Scientist: The target is the GxxExxY protein from Flaviaesturariibacter flavus: MDIEKIAADIVDAAITVHRALGPGLLESAYKLAFAREMELRGYKVDLEVPINYHYKGADLGKTYAMDVLINDLVPVEIKAADCFAPIHLAQTLTYLKLYDRRLGFLLNFNVVLMKEGIRRIVNNWHYQNAS

The starting nanobody, numbered sequentially along its chain, is: QVQLVESGGGLVQAGGSLRLSCGASGTVGTLKSMGWYRQASGKQRELVASISSDGDTKYADSVKGRFTISRDNAKNTVYLQMNSLKPEDTAVYYCKAIFFDGSTIDIYWGQGTQVTVSS

This is the structural model for those sequences.
């Protein structure tokens, strides 16, 4: 599977959803619309995927959940906020490191121009893959 | 519940070899990735090598060509063959395993095994 094709489709799907719905809706509406758009493009989409972190024998529970996971490869976080907060970017990178994935997206639909609401996040360890 | 058990650490002279193993007891879903991280005294934990369920491997630049990660799918066990060891490889080595059952991602760490490389 070409991860750059998935990335391109994620960007295009986000723009398509934003064009169809416009800003000002609840985050859940964008999440569901984005998921449907990606399903129509032939991707497997998992929603609200909990991450259970097991630390020194303790289950830290389901305090974290990924909004969207595309083809078991690309986490996507959905926001409908006035702006990106630094914690949103840090959270997405943390998910990439925890789940051992190289690429993720943060999508904020509460924007005038959707390209301003798209952030690509890269975990630099993927550059080591020679196989 | 899953428990990760590391073994194979120890003291070795520079230029020597060690083989680490990490077995997962119990399962919660499909194994997606296993790997080795290390933490030298006073440093942050860093990825050494990982192997995905699809067989893709990743290596830190500092170990590429010297370390080989492999797995035994039947036993949910990952191995790290460490050759041409250097003093800078001295660290506590941790196993990490990631499972996904179609609903929930579960991430486990081992307790760690010490590797000490003397000159």
């Amino acid at each position: 599977m070409d991860i750059e094709k998935i990335a391109a489709d994620i960007v295009d799907a986000a723009i398509t959803v934003h064009r169809a719905l416009g800003p000002g809706l609840l985050e859940s509406a964008y999440k569901l619309a984005f998921a449907r758009e990606m399903e129509l493009r032939g991707y497997k989409v998992d929603l609200e995927v909990p991450i259970n972190y097991h630390y020194k024998g303790a289950d830290l529970g389901k305090t974290y959940a990924m909004d969207v996971l595309i083809n078991d490869l690309v986490p996507v976080e959905i926001k409908a906020a006035d702006c990106f907060a630094p914690i949103h970017l840090a959270q997405t990178l943390t998910y990439l490191k925890l789940y051992d994935r190289r690429l993720g997206f943060l999508l904020n639909f509460n924007v005038v121009l959707m390209k301003e609401g798209i952030r690509r996040i890269v975990n630099n360890w993927h550059y080591q893959n020679a196989s | 519940q899953v428990q990760l058990v590391e073994s194979g650490g120890g003291l070795v002279q520079a230029g020597g070899s060690l083989r680490l193993s990490c077995g997962a007891s119990g399962t919660v879903g499909t194994l997606k990735s296993m790997g080795w991280y290390r933490q030298a005294s006073g440093k942050q934990r860093e990825l050494v090598a990982s192997i995905s369920s699809d067989g893709d491997t990743k290596y830190a630049d500092s170990v590429k060509g010297r370390f080989t990660i492999s797995r035994d799918n039947a036993k949910n066990t990952v191995y790290l063959q460490m050759n041409s060891l250097k003093p800078e490889d001295t660290a506590v080595y941790y196993c990490k395993a990631i499972f996904f059952d179609g609903s929930t991602i579960d991430i486990y760490w081992g307790q760690g095994t010490q590797v000490t490389v003397s000159s």

All structures and outcomes here are computed, and none is confirmed by experiment.

What does changing the binder's threonine 104 to tyrosine do?

Colleague: It is predicted to destabilize the complex. Thr104, in CDR3, rests against the target's Pro50 and Asn52. A large ring may not fit there, but the design has no reliable placement to show this.

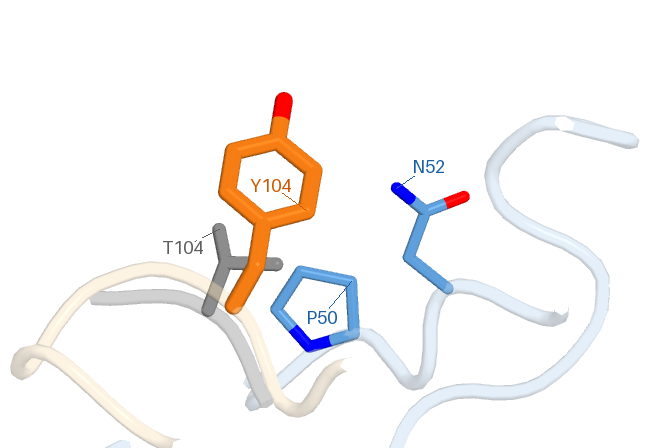
Threonine 104 to tyrosine beside target Pro50 and Asn52, with the old side chain gray, the new one orange and target residues blue. Dashes in these pictures mark polar contacts in a single prediction; only those that persist from model to model count as bonds in the text.

Scientist: What about serine 103 to tyrosine with aspartate 106 to leucine, both in CDR3?

Colleague: Predicted affinity is lower. Ser103 only grazes the target, whereas Asp106 hydrogen-bonds to target Asn52 and His54, which leucine's side chain cannot do. The new arrangement is uncertain, and either substitution could be responsible.

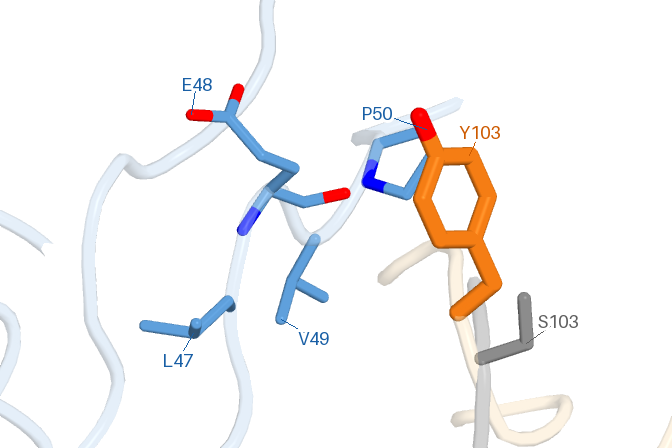
Serine 103 to tyrosine, overlaid on the parent's pose, near target Val49 and Pro50.

Scientist: And tyrosine 108 to alanine?

Colleague: The modelled interaction gets weaker. This CDR3 tyrosine lies against target His54 and hydrogen-bonds to it. Alanine is probably too short to keep that contact, though no dependable structure emerges.

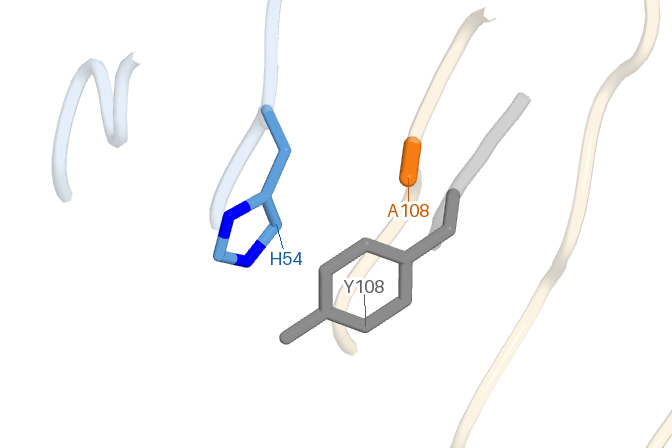
Tyrosine 108 to alanine, beside target His54.

Scientist: How does threonine 104 to tryptophan fare?

Colleague: Predicted affinity drops, and the binder's placement is unclear. Both aromatic replacements do worse than threonine, suggesting that the surface at target Pro50 and Asn52 suits a compact side chain.

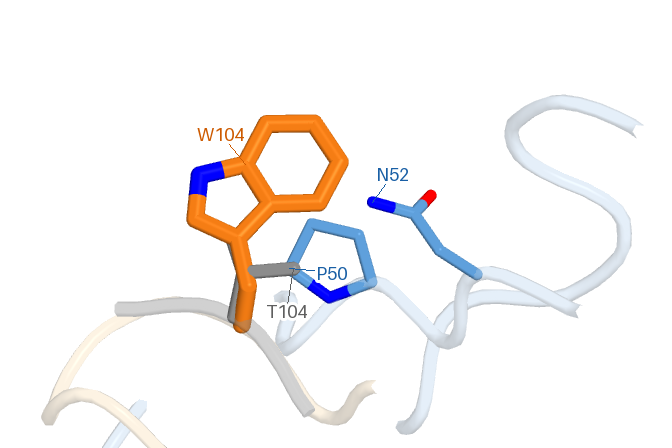
Threonine 104 to tryptophan, beside target Pro50 and Asn52.

Scientist: Suppose phenylalanine 100 goes to alanine and aspartate 106 to tyrosine?

Colleague: That pair is expected to destabilize the complex. It removes the CDR3 ring that covers target Asp46, Val49 and Asp72, along with the carboxylate that bonds to target Asn52 and His54. Either loss could matter, and the new contacts are unresolved.

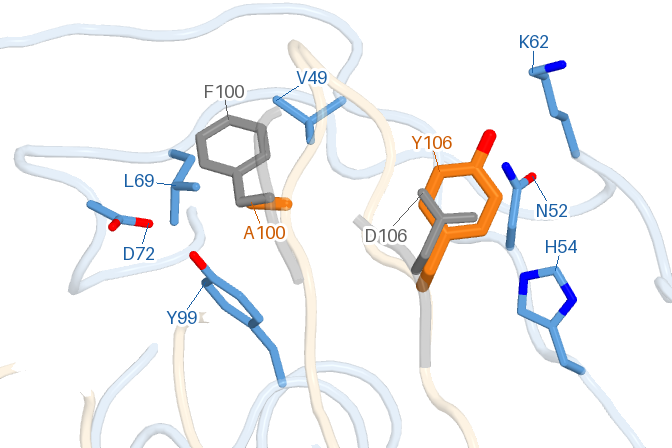
Phenylalanine 100 to alanine and aspartate 106 to tyrosine, overlaid on the parent's pose, near target Val49, Asn52, His54 and Asp72.

Scientist: What happens with isoleucine 107 to threonine?

Colleague: The modelled interaction weakens. In CDR3, Ile107 pairs its backbone with target Asn52 and His54 while its side chain nestles among target Ile51, Tyr53 and Leu98. Smaller, polar threonine presumably suits that hydrophobic patch less well, although its position cannot be trusted.

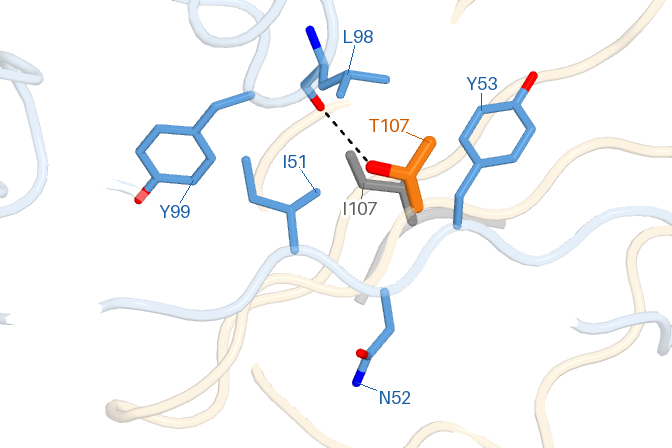
Isoleucine 107 to threonine, among target Ile51, Tyr53 and Leu98.

Scientist: And serine 103 to lysine?

Colleague: Predicted affinity is higher, and this design becomes the parent sequence. Both residues merely brush target Val49 and Pro50, so the contacts do not explain the gain.

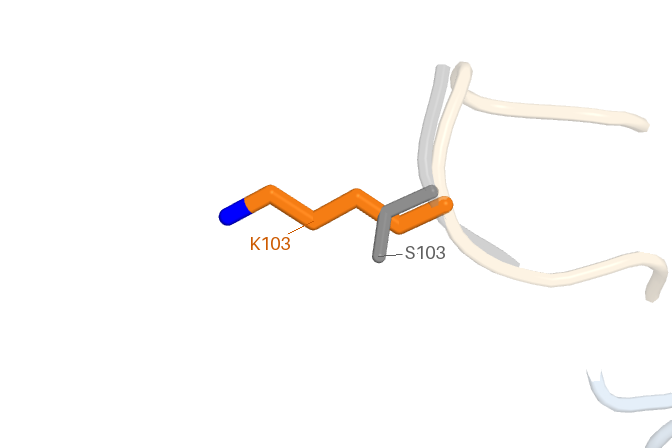
Serine 103 to lysine, with no target residue near enough to draw.

Scientist: What about aspartate 56 to phenylalanine with phenylalanine 100 to tyrosine?

Colleague: Together they are predicted to stabilize the complex, and both carry forward. In CDR2, position 56 trades a salt bridge with target Arg102 for ring contacts with that arginine and target Tyr127. Tyr100 keeps the parent's contacts with target Asp46, Val49, Leu69 and Asp72 and adds a hydrogen bond to Asp46. A ring with a hydroxyl plausibly suits this partly greasy, partly acidic patch. Binder Asp54 also meets target Leu73. Neither substitution can be credited alone.

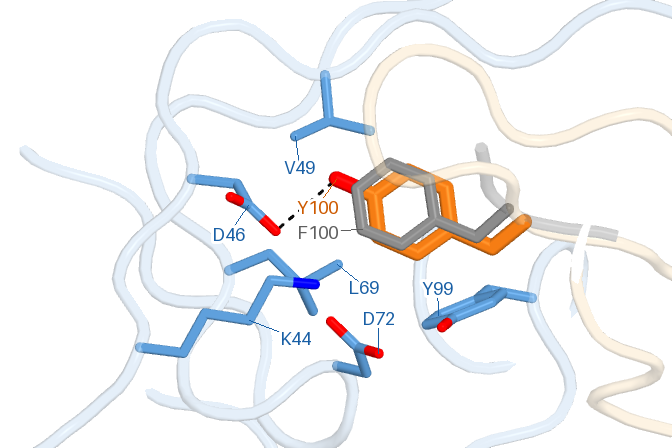
Phenylalanine 100 to tyrosine, among target Asp46, Val49, Leu69 and Asp72.

Scientist: How about isoleucine 98 to valine, in CDR3?

Colleague: The modelled interaction gets stronger, so valine joins the parent sequence. Isoleucine touches target Tyr99 and Asp100, while valine keeps only Tyr99. Elsewhere, binder Ser50 and Phe56 meet target Trp125, and binder Gly55 pairs its backbone with target Gln128. Ser50 loses its hydrogen bond to target Asp100, and Asp54 leaves target Leu73. The smaller side chain may let CDR2 settle against the target's C-terminal loop.

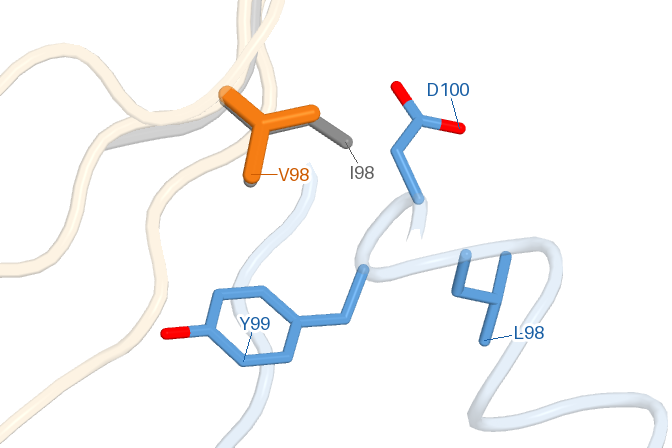
Isoleucine 98 to valine, beside target Leu98, Tyr99 and Asp100.

Scientist: What do aspartate 106 to glycine and tyrosine 108 to phenylalanine do together?

Colleague: They lower predicted affinity. Gly106 loses the hydrogen bond to target His54 and scarcely reaches target Asn52, while Phe108 stays against His54. Binder Tyr100 gains contact with target Tyr99, but the missing bond or glycine's flexibility may outweigh that.

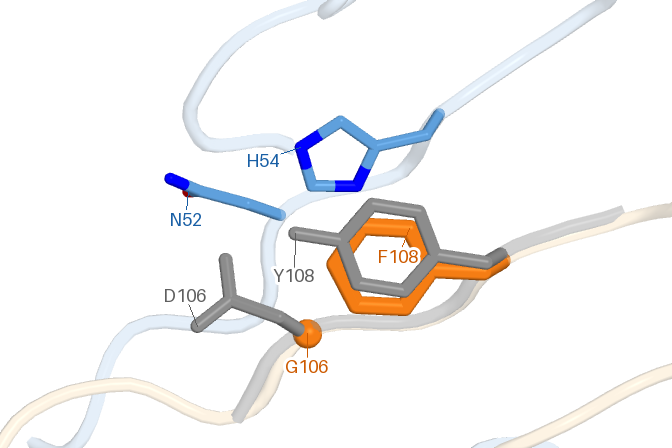
Aspartate 106 to glycine and tyrosine 108 to phenylalanine, beside target Asn52 and His54.

Scientist: And lysine 32 to tyrosine with glycine 55 to tyrosine?

Colleague: The modelled interaction gets much weaker. In CDR1, Lys32 forms a salt bridge with target Asp72, despite lying near the positive target Arg101. Tyrosine touches and hydrogen-bonds to both but gives up the charge pairing. In CDR2, Tyr55 keeps the backbone bond to target Gln128. Binder Ser52 gains target Trp125, but Asp54 loses a salt bridge to target Arg102 and Ile105 leaves target Met66. The lost salt bridges may explain the drop, with either substitution to blame.

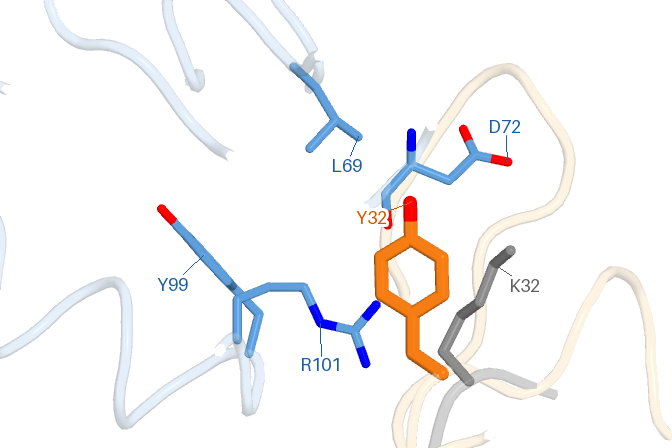
Lysine 32 to tyrosine, near target Asp72, Tyr99 and Arg101.

Scientist: What comes of lysine 58 to isoleucine?

Colleague: It is predicted to destabilize the complex. This CDR2 lysine lies along target Asn124 and Trp125, hydrogen-bonding to the Asn124 backbone. Isoleucine touches target Trp125 and His126 but cannot supply that bond, which may be the cost. Binder Leu47 replaces Ser50 against Trp125, and Gly55 loses its bond to target Gln128.

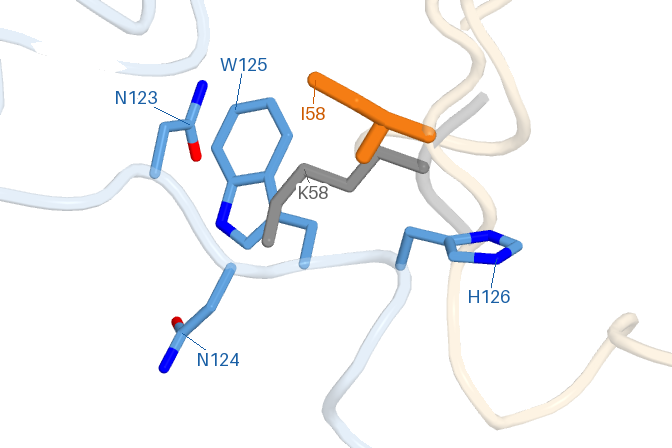
Lysine 58 to isoleucine, beside target Asn124, Trp125 and His126.

Scientist: What about tyrosine 108 to phenylalanine alone?

Colleague: Predicted affinity is essentially unchanged, and the parent sequence keeps tyrosine. Either ring leans on target His54, so the hydroxyl looks dispensable. That points to Gly106 as the liability in the earlier pair.

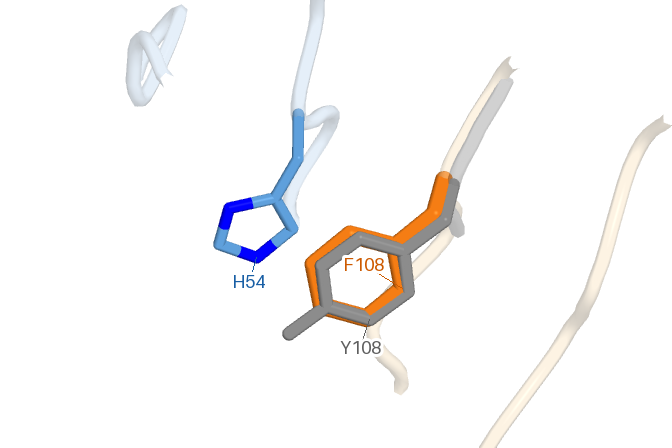
Tyrosine 108 to phenylalanine, beside target His54.

Scientist: And isoleucine 51 to glutamine?

Colleague: The modelled interaction is weaker. Ile51 only skims target Trp125 and Gln128, and glutamine makes no lasting contact. Although binder Leu47 gains Trp125, Asp54 loses its salt bridge to target Arg102 and Gly55 its bond to Gln128. Isoleucine may therefore help hold CDR2 in shape.

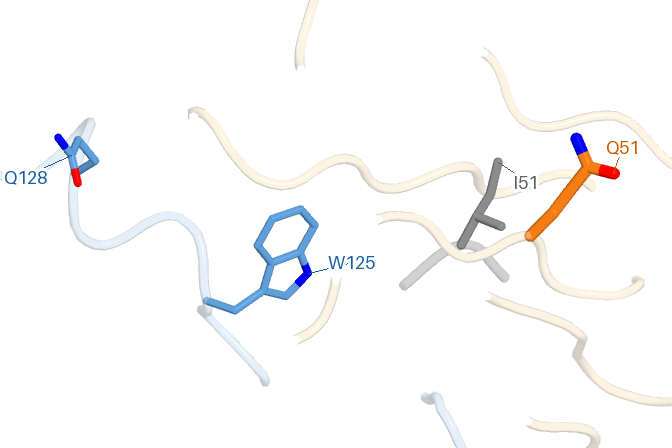
Isoleucine 51 to glutamine, near target Trp125 and Gln128.

Scientist: How does isoleucine 51 to proline with lysine 96 to isoleucine fare?

Colleague: Predicted affinity is far lower, with no credible placement of the binder. In CDR3, Lys96 bonds to the backbone of target Lys97 and Leu98 and forms a salt bridge with target Asp100. Isoleucine's side chain can do neither, and proline may distort CDR2, but their effects cannot be separated.

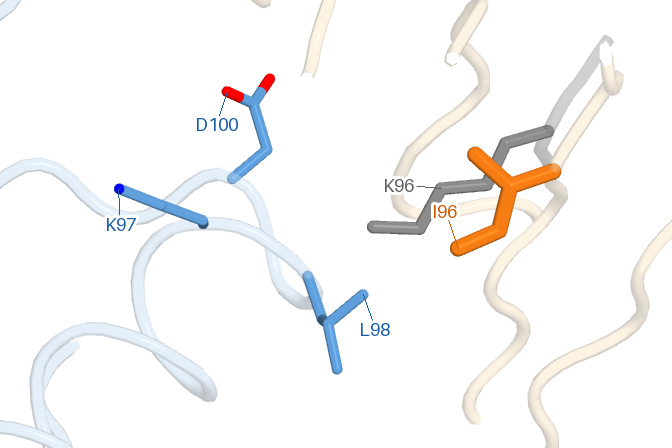
Lysine 96 to isoleucine, near target Lys97, Leu98 and Asp100.

Scientist: Which design is best overall?

Colleague: The one combining aspartate 56 to phenylalanine, isoleucine 98 to valine, phenylalanine 100 to tyrosine and serine 103 to lysine. Its predicted affinity is far higher than the starting design's, with moderate confidence in the interface.

Its sequence is: QVQLVESGGGLVQAGGSLRLSCGASGTVGTLKSMGWYRQASGKQRELVASISSDGFTKYADSVKGRFTISRDNAKNTVYLQMNSLKPEDTAVYYCKAVFYDGKTIDIYWGQGTQVTVSS

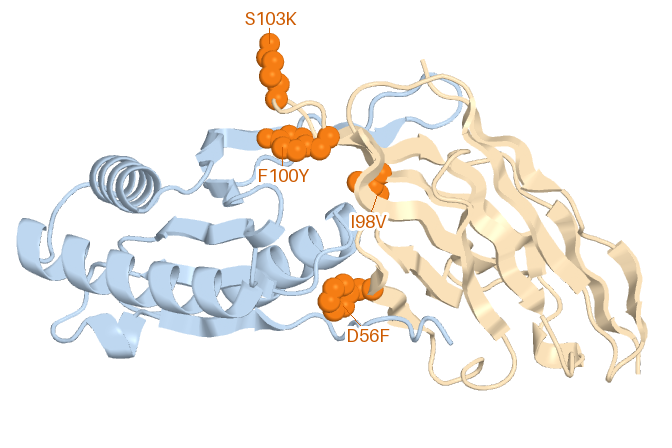
The whole final complex, with the target pale blue, the binder pale orange and the substituted side chains as orange spheres.

Scientist: So what does this target want from a binder?

Colleague: The predictions favor a CDR3 that pairs its backbone with target Pro50, Asn52 and His54, with hydrophobic Ile105 and Ile107 against target Ile51 and its neighbours. Around these, they favor compact Thr104, hydrogen-bonding Asp106, an aromatic ring at 108 and the smaller valine at 98. Tyr100 and Phe56 are favored as a pair, and Lys103 for no evident reason.

The modelled interface also uses binder Lys32 and Lys96 against target Asp72 and Asp100, and CDR2 along the target's C-terminal loop, with Lys58 donating a hydrogen bond and Ile51 probably giving support. The predictions argue against large rings at 104, polar replacements at 51 or 107 and alanine at 108. They also disfavor every design that removes Asp106 or the lysines at 32, 58 or 96, though among these only Lys58 is changed on its own.